Mutating a nanobody against a RidA family protein

The target, a RidA family protein from Mycobacteriales: MSDNTIGSPPKPSGPYSPSVRRGNLVFTAGQCGYRADKTLADGFEAQTELALENLRAALAVSDATLADVVTVNVFLTDPGQFEAMNVIYSEFFGDHQPARTTVTVTLRPGVLFEINAQAVLS

The starting nanobody, numbered sequentially along its chain: QVQLQESGGGLVQAGGSLRLSCAASGGTISRRAMAWFRQAPGKAREFAAGISADGGTTDYEDSVKGRFTISRDNAKNTMYLQMNSLKPEDTAVYYCAASLFDSSRTLSDGRDYIYWGKGTQVTVSS

The predicted pose of the binder on its target:
């Protein structure tokens, strides 16, 4: 794994950055459950976990950690997956509880979960 | 983030046995498929054994079937590989790997194993 892409977000598929930093503020692009080869993980739970790991990696591009996150936006395609999302989300964030908005939307084909974050560095 | 640490490797004579352990921290393995991959010098990493999240399904590479037994103890957050009747061709670095939650891929498919240990050396002398 010499070019280990675990811990790095997938390369953007369009004209945007994984995250942008201005002063102590960090804003991530939306992160989905894409593997490093840009295929989607199979199923809601796998996509959700991978999107969260991609979010961690996107934050790291701007020297932020999960503990720096103050707000997230969660996008689901199926509101019936809200409880399943919460199980995975709560294990990922642990005791850290940023502000969160969750909405149901249409996402790109096959994408079941998307998340972005805003962080404030000390 | 799940971190995996292998132990139990070493030098053993052909015909002998070793038991590898893979301890997980930073997250639970209970909803994850787990696997052992191995890499001999100069060769690609290959699947050796895999086990489903609940332990109900196992899979083995043909050359180890009947000699290796994969198991897990979800309460201890640990996976094991019992390796019996070891042969010199079993010499490799053995890596434990953990899948994404509820991966639907077959146990031998490496694409959903996203957490990897650093590996433990097994050397089988003739």
């Amino acid at each position: 794994m010499s070019d280990n892409t675990i811990g790095s977000p997938p390369k953007p598929s369009g004209p945007y950055s994984p995250s942008v930093r201005r002063g102590n503020l960090v804003f991530t692009a939306g992160q989905c459950g894409y593997r490093a080869d840009k295929t989607l993980a199979d199923g809601f739970e796998a996509q959700t976990e991978l999107a969260l790991e991609n979010l961690r990696a996107a934050l790291a591009v701007s020297d932020a950690t999960l503990a720096d996150v103050v707000t997230v936006n969660v996008f689901l395609t199926d509101p019936g997956q809200f409880e399943a999302m919460n199980v995975i989300y709560s294990e990922f964030f642990g005791d850290h509880q940023p502000a969160r908005t969750t909405v149901t939307v249409t996402l790109r084909p096959g994408v079941l979960f998307e998340i972005n974050a805003q962080a404030v560095l000390s | 983030q799940v971190q995996l640490q292998e132990s139990g490797g070493g030098l053993v004579q052909a015909g002998g046995s070793l038991r590898l352990s893979c301890a997980a921290s930073g997250g639970t393995i209970s909803r994850r498929a787990m696997a052992w991959f191995r890499q001999a010098p100069g060769k690609a990493r290959e699947f050796a054994a895999g086990i489903s999240a609940d332990g109900g399904t196992t899979d083995y590479e043909d050359s180890v079937k009947g000699r290796f037994t994969i198991s897990r103890d979800n309460a201890k957050n640990t996976m094991y590989l019992q390796m019996n009747s070891l042969k010199p061709e079993d010499t490799a670095v053995y890596y434990c790997a953990a899948s994404l939650f509820d991966s639907s891929r077959t146990l031998s498919d490496g694409r959903d194993y996203i957490y990897w240990g650093k590996g433990t050396q097994v050397t089988v002398s003739s």

All structures and binding effects here come from computation, not experiment.

1. L100N and D112A alter CDR3 of the starting design, our initial reference. L100 rests on the target's helical A46, E49 and L50, while D112 forms a salt bridge with target R35 and lies near the like-charged D42. The pair is predicted to be strongly unfavorable for binding. The mutant cannot be placed reliably, perhaps because it gives up both a hydrophobic contact and a charge pair.

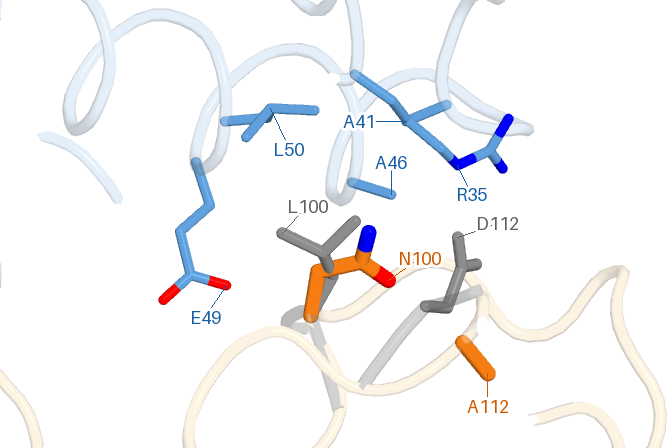
L100N and D112A overlaid on the reference pose near target R35, A46, E49 and L50, with old side chains gray, new ones orange and target residues blue. In every panel, a dashed line is a polar contact in that particular model; the text goes by what most predictions agree on, which may be fewer bonds.

2. I114F enlarges a CDR3 residue that only grazes target I6. Binding-wise, the mutant is predicted to be essentially unchanged. The ring reaches target L50 and E53, and binder D112 no longer crowds target D42, but this brings no clear benefit, so the reference stands.

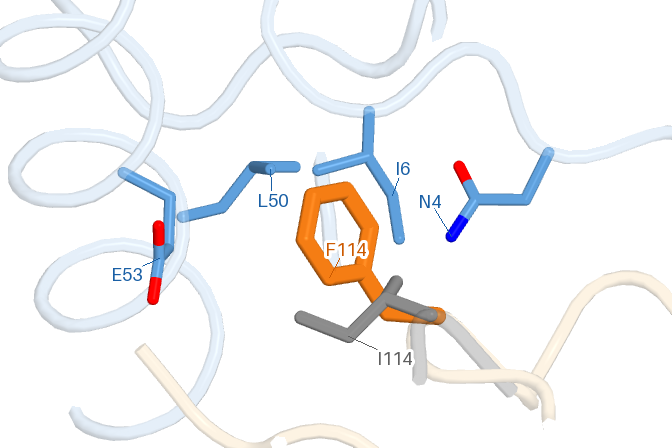
I114F with target I6, L50 and E53.

3. G27V adds bulk in CDR1, where the glycine just brushes target E91, and L100H replaces the leucine lying against target A46, E49 and L50. Together they yield a binder expected to grip less firmly than the reference. Its placement is uncertain. Histidine may suit the leucine's site poorly, or valine may restrict the loop.

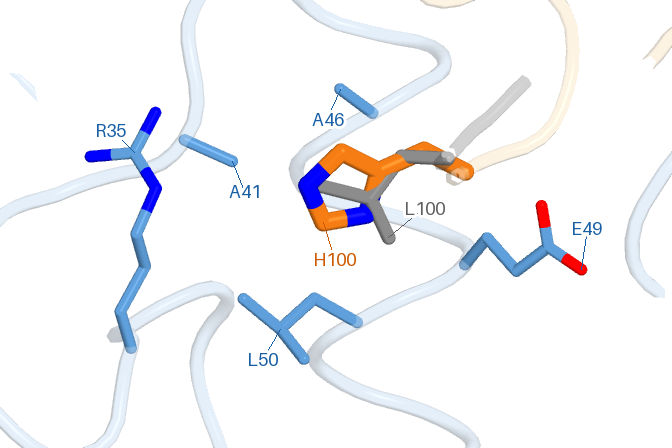
L100H with target A46, E49 and L50.

4. R31F in CDR1 accompanies S104A and R105Y in CDR3. R31 skims target E45 and V87, S104 skims D42, and R105 forms a salt bridge with D42 while sitting near the target's positive R35. The combination is a large predicted loss for binding. No dependable pose emerges, though removing two arginines that face acidic residues is a plausible cause.

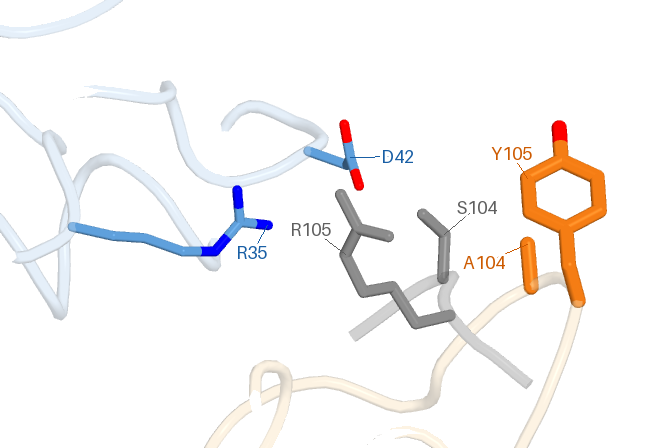
R105Y and S104A overlaid on the reference pose beside target R35 and D42.

5. T28V changes a CDR1 residue with a backbone hydrogen bond to target E91. In CDR3, F101G removes a ring that lies against target E49 and I88, and R111N removes a charge close to target R35. The set is computed to be unfavorable for binding. With no trustworthy pose, I can only suggest that the lost packing outweighs any relief of repulsion.

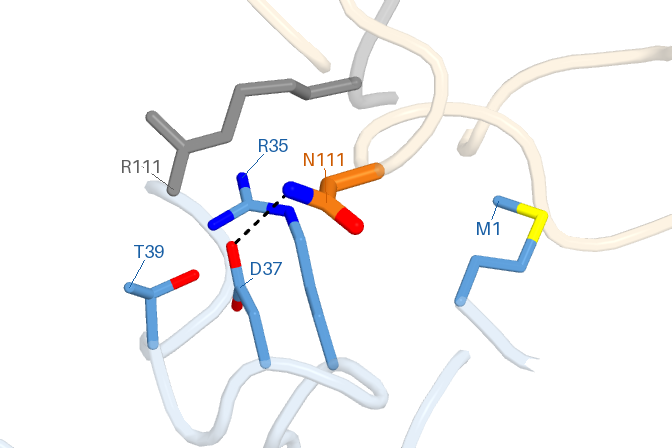
R111N with target R35, D37 and T39.

6. R32Y replaces the CDR1 arginine that forms a salt bridge with target E49. Predicted binding is impaired. The model does not settle on a pose, but as a lone mutation this suggests that a positive charge is useful opposite E49.

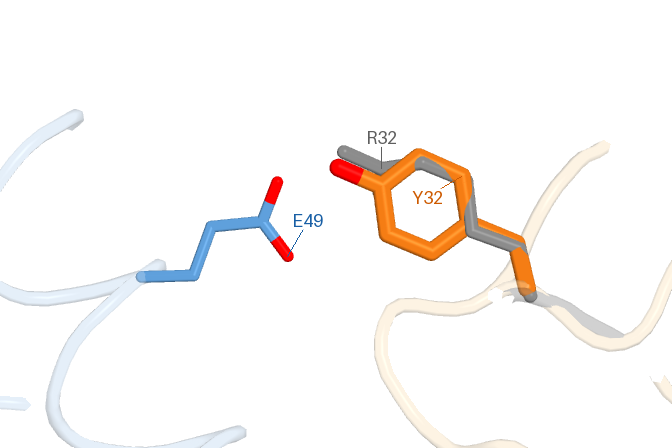
R32Y overlaid on the reference pose beside target E49.

7. I114R puts a charge where isoleucine makes glancing contact with target I6. It yields a binder predicted to hold the target less firmly than the reference. There is no reliable pose to explain why. Since phenylalanine is tolerated, the nearby target L50 may prefer a less polar neighbor.

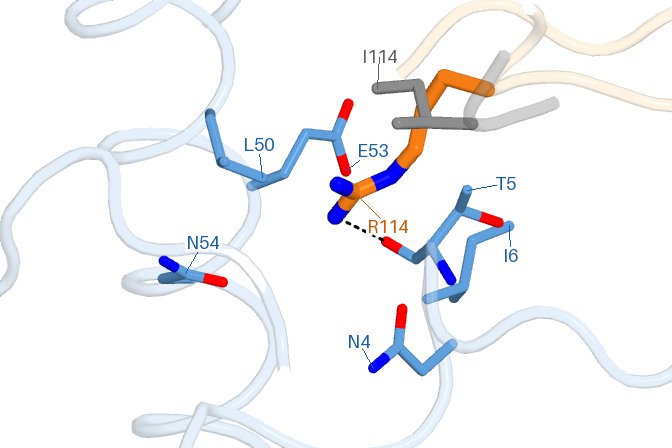
I114R with target I6, L50 and E53.

8. F101R replaces the CDR3 ring that contacts target E49 and I88, at a position that also has a backbone hydrogen bond to E49. It is a predicted gain for binding and becomes the reference. Arginine keeps those contacts, lies along target E45 and forms a salt bridge with E91, while binder Q1 gains a hydrogen bond to target E53. Its long stem probably substitutes for the ring, while its tip complements the surrounding glutamates.

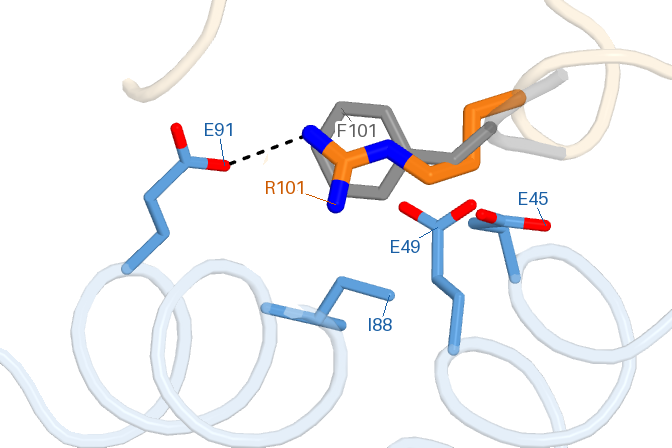
F101R with target E45, E49, I88 and E91.

9. Y115F removes the hydroxyl from a CDR3 tyrosine that hydrogen-bonds to target E49 and E53 and leans on E53. The mutation is modelled as about neutral for binding, and tyrosine stays. The ring still meets E53, but both hydrogen bonds vanish. They apparently add little, perhaps because water serves these glutamates equally well.

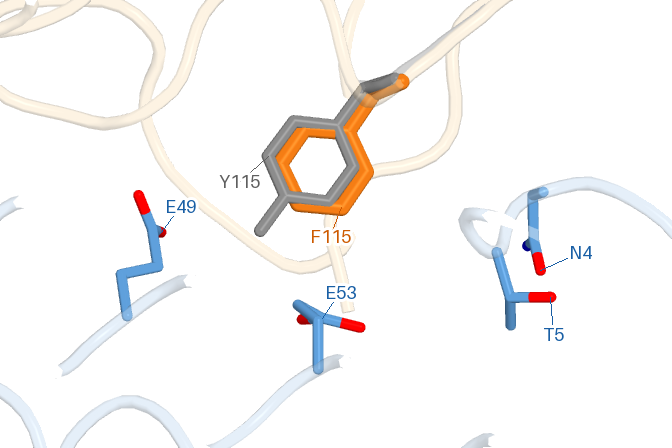
Y115F with target E49 and E53.

10. R101V, S104E and Y115N all fall in CDR3. R101 spans target E45, E49, I88 and E91, S104 grazes D42, and Y115 engages E49 and E53. Binding-wise, the mutant is predicted to be severely impaired. It has no convincing pose. Shortening two interface side chains and placing an acid beside target D42 could each contribute.

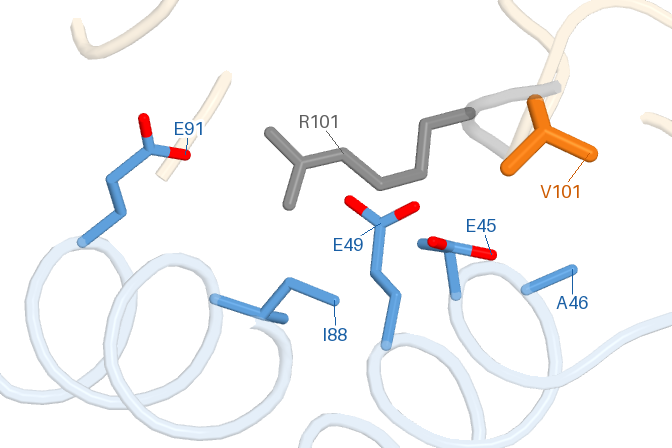
R101V overlaid on the reference pose among target E45, E49, I88 and E91.

11. R32Y, now on the R101 background, again replaces the arginine paired with target E49. The resulting binder is expected to grip less firmly than the reference. Tyrosine lies against E49 and hydrogen-bonds to it. Elsewhere, binder D102 presses against target E45 and Q1 loses its bond to target E53. A neutral hydrogen bond seems an inadequate substitute for the salt bridge.

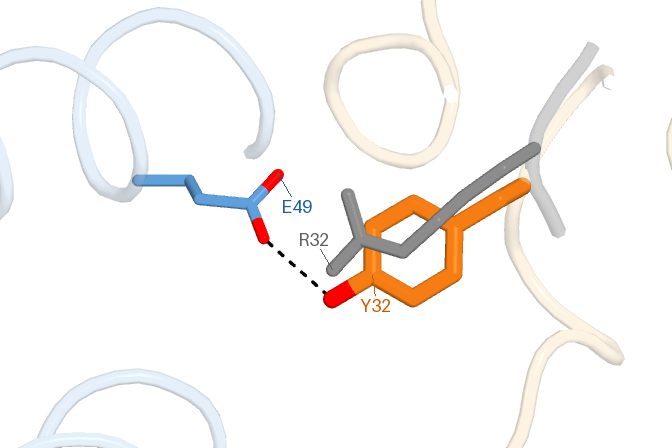
R32Y with target E49.

12. L100Y, S104A and D112Q change the leucine on target A46, E49 and L50, the serine brushing D42, and the aspartate paired with R35. This is a computed loss for binding. The nanobody shifts: Y100 contacts target E45 instead of L50, and neither A104 nor Q112 holds a lasting contact. Binder R31 gains a salt bridge to target E91 and I114 meets E49, but Q1 loses target E53 and R56, and R101 comes off E45. The larger ring may force this rearrangement, though it is not tested alone.

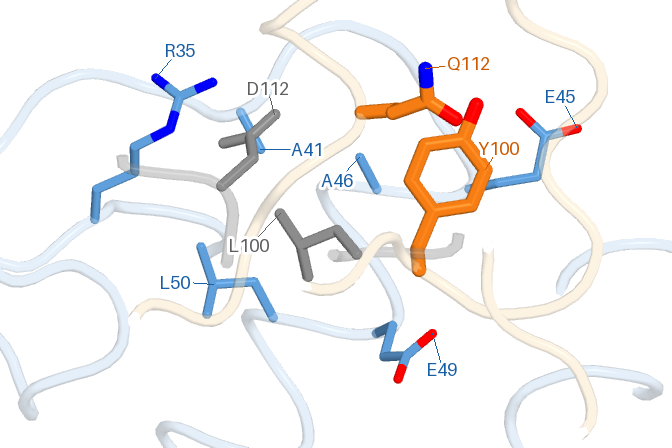
L100Y and D112Q with target R35, E45, A46, E49 and L50.

13. D102E lengthens a CDR3 acid already close to target E45, S104T enlarges the serine near target D42, and D112Y replaces the partner of target R35. The trio is predicted to be highly unfavorable for binding. The pose is unresolved, so the cause is unclear, although a longer acid could worsen repulsion from E45.

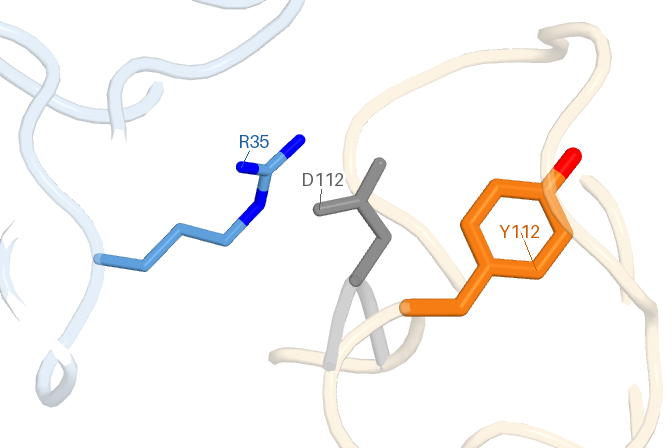
D112Y overlaid on the reference pose beside target R35.

14. R32K keeps a positive charge opposite target E49, and I114Y replaces an isoleucine now only skimming target T5 and E53. Predicted binding is improved, and both mutations enter the reference. K32 retains the salt bridge, Y114 settles against target L50 and E53, and binder D102 contacts target E45. Meanwhile R101 stops packing against target E49, and the salt bridges from R111 to target D37 and from D112 to target R35 disappear, so those two look dispensable. The ring may help, but phenylalanine made similar contacts without benefit, and neither mutation can take sole credit.

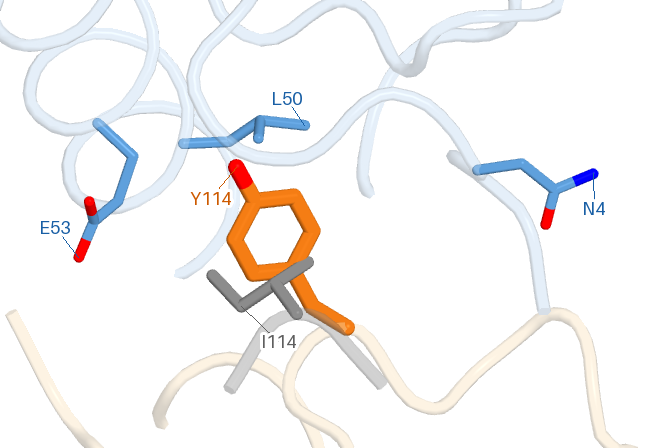
I114Y with target N4, L50 and E53.

15. R105E reverses the CDR3 charge that pairs with target D42 and lies near R35, while Y113L changes a residue with no persistent target contact. They yield a binder predicted to grip far less firmly than the reference. No pose can be trusted. Glutamate would be expected to repel D42, though Y113 might also support the loop's shape.

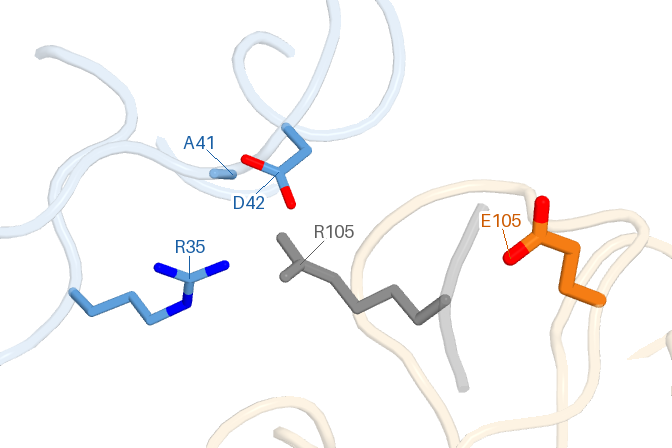
R105E overlaid on the reference pose near target R35, A41 and D42.

16. A53I changes a CDR2 residue with no regular target contact, D102G removes the acid pressed against target E45, and D112E lengthens one that now only grazes target R35. The combination is a large predicted gain for binding, and all three are carried forward. Neither I53 nor E112 engages the target consistently, G102 only brushes E45, and binder R101 regains its packing against target E49. Relief of repulsion from E45 is the simplest explanation, but indirect effects of the other two mutations remain possible.

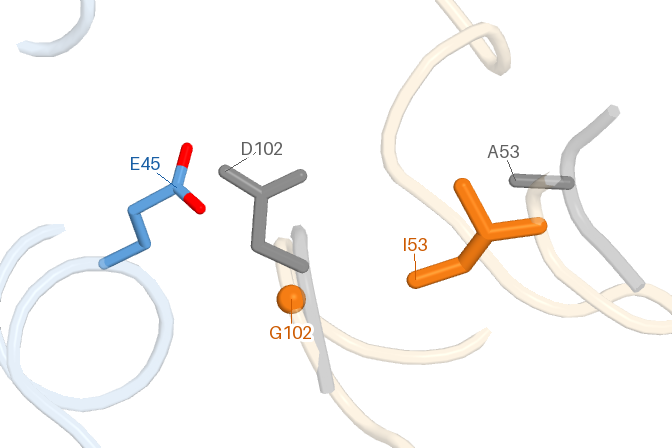
D102G and A53I, with target E45.

17. K32R restores arginine opposite target E49, and L100W enlarges the leucine on target A46, E49 and L50. The pair is computed to be strongly unfavorable for binding. Yet R32 bridges both target E49 and E91, W100 extends to E53, and E112 pairs with R35. Against that, binder R101 loses a salt bridge to target E45 and Y114 comes off L50. The bulky indole may displace its neighbors, so that added contacts come at the expense of more useful ones.

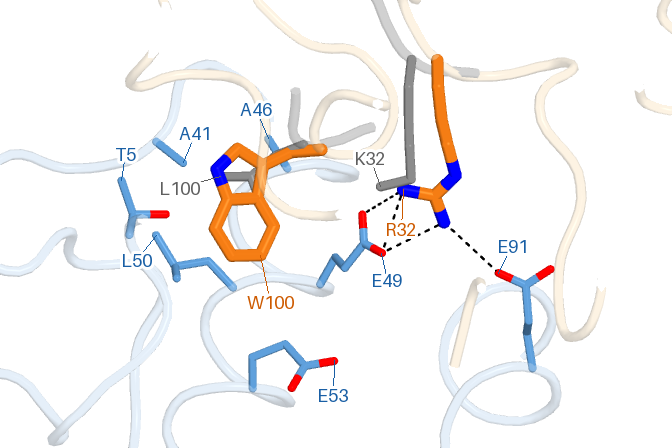
L100W and K32R with target A46, E49, L50, E53 and E91.

18. R101Y replaces the arginine that forms salt bridges with target E45 and E91, and R111I changes a residue now without a stable target contact. Binding-wise, the mutant is predicted to be greatly impaired. Y101 preserves the packing on target E45, E49 and I88 and the backbone bonds to A46 and E49, but offers only a hydrogen bond to E91 in place of the salt bridges. I111 grazes target R35, E112 approaches the like-charged target D42, and T28 loses its bond to target E91. The missing charge at 101 is the likeliest cause, consistent with arginine outperforming phenylalanine there.

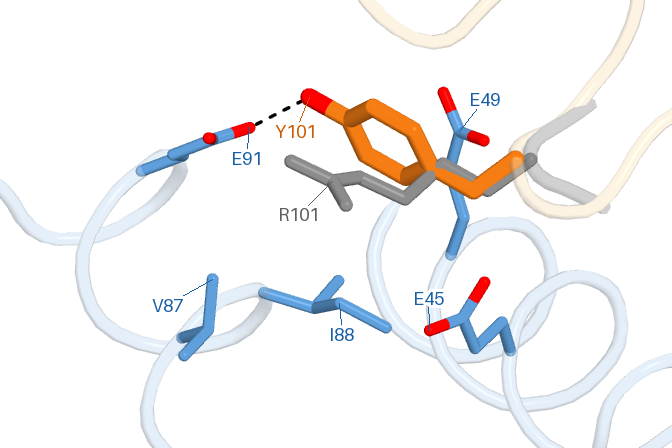
R101Y with target E45, E49, I88 and E91.

The best design is mutant 16, which carries R32K, A53I, F101R, D102G, D112E and I114Y. It has a confidently modelled interface and is predicted to bind far better than the starting nanobody.

Its sequence: QVQLQESGGGLVQAGGSLRLSCAASGGTISRKAMAWFRQAPGKAREFAAGISIDGGTTDYEDSVKGRFTISRDNAKNTMYLQMNSLKPEDTAVYYCAASLRGSSRTLSDGREYYYWGKGTQVTVSS

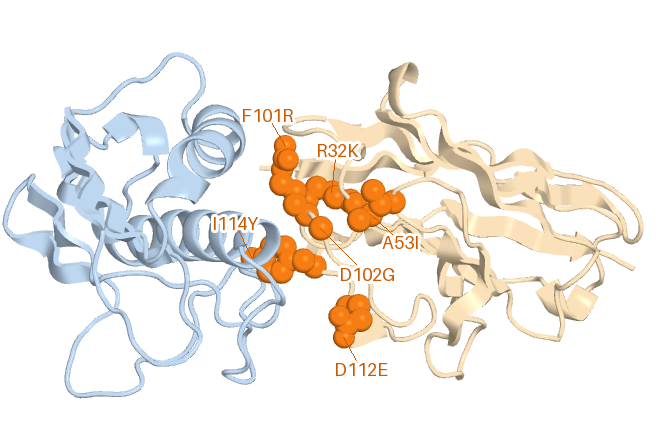
The final complex, with the target pale blue, the binder pale orange and side chains that differ from the start as orange spheres.

The predictions favor a binder that meets this target's acidic, largely helical surface with well-placed positive charges. The clearest case is arginine at binder position 101, which pairs with target E45 and E91 while lying against I88. Position 32 favors a positive side chain opposite target E49, lysine in the best design. Binder R31 and R105 add salt bridges to target E45 and D42, and Q1 and T28 hydrogen-bond to target E53 and E91.

Among these charges, the models favor leucine at 100 against target A46 and L50. Every replacement, polar or bulky, fares worse, though always alongside other mutations. Rings suit binder positions 114, beside target L50 and E53, and 115, beside E53, where the hydroxyl appears optional. Glycine at 102 probably helps by keeping an acid away from target E45.

The predictions argue against acids facing target E45 or D42, tyrosine in place of the charge at 32 or 101, arginine at 114, and extra bulk at 100, even when it adds contacts.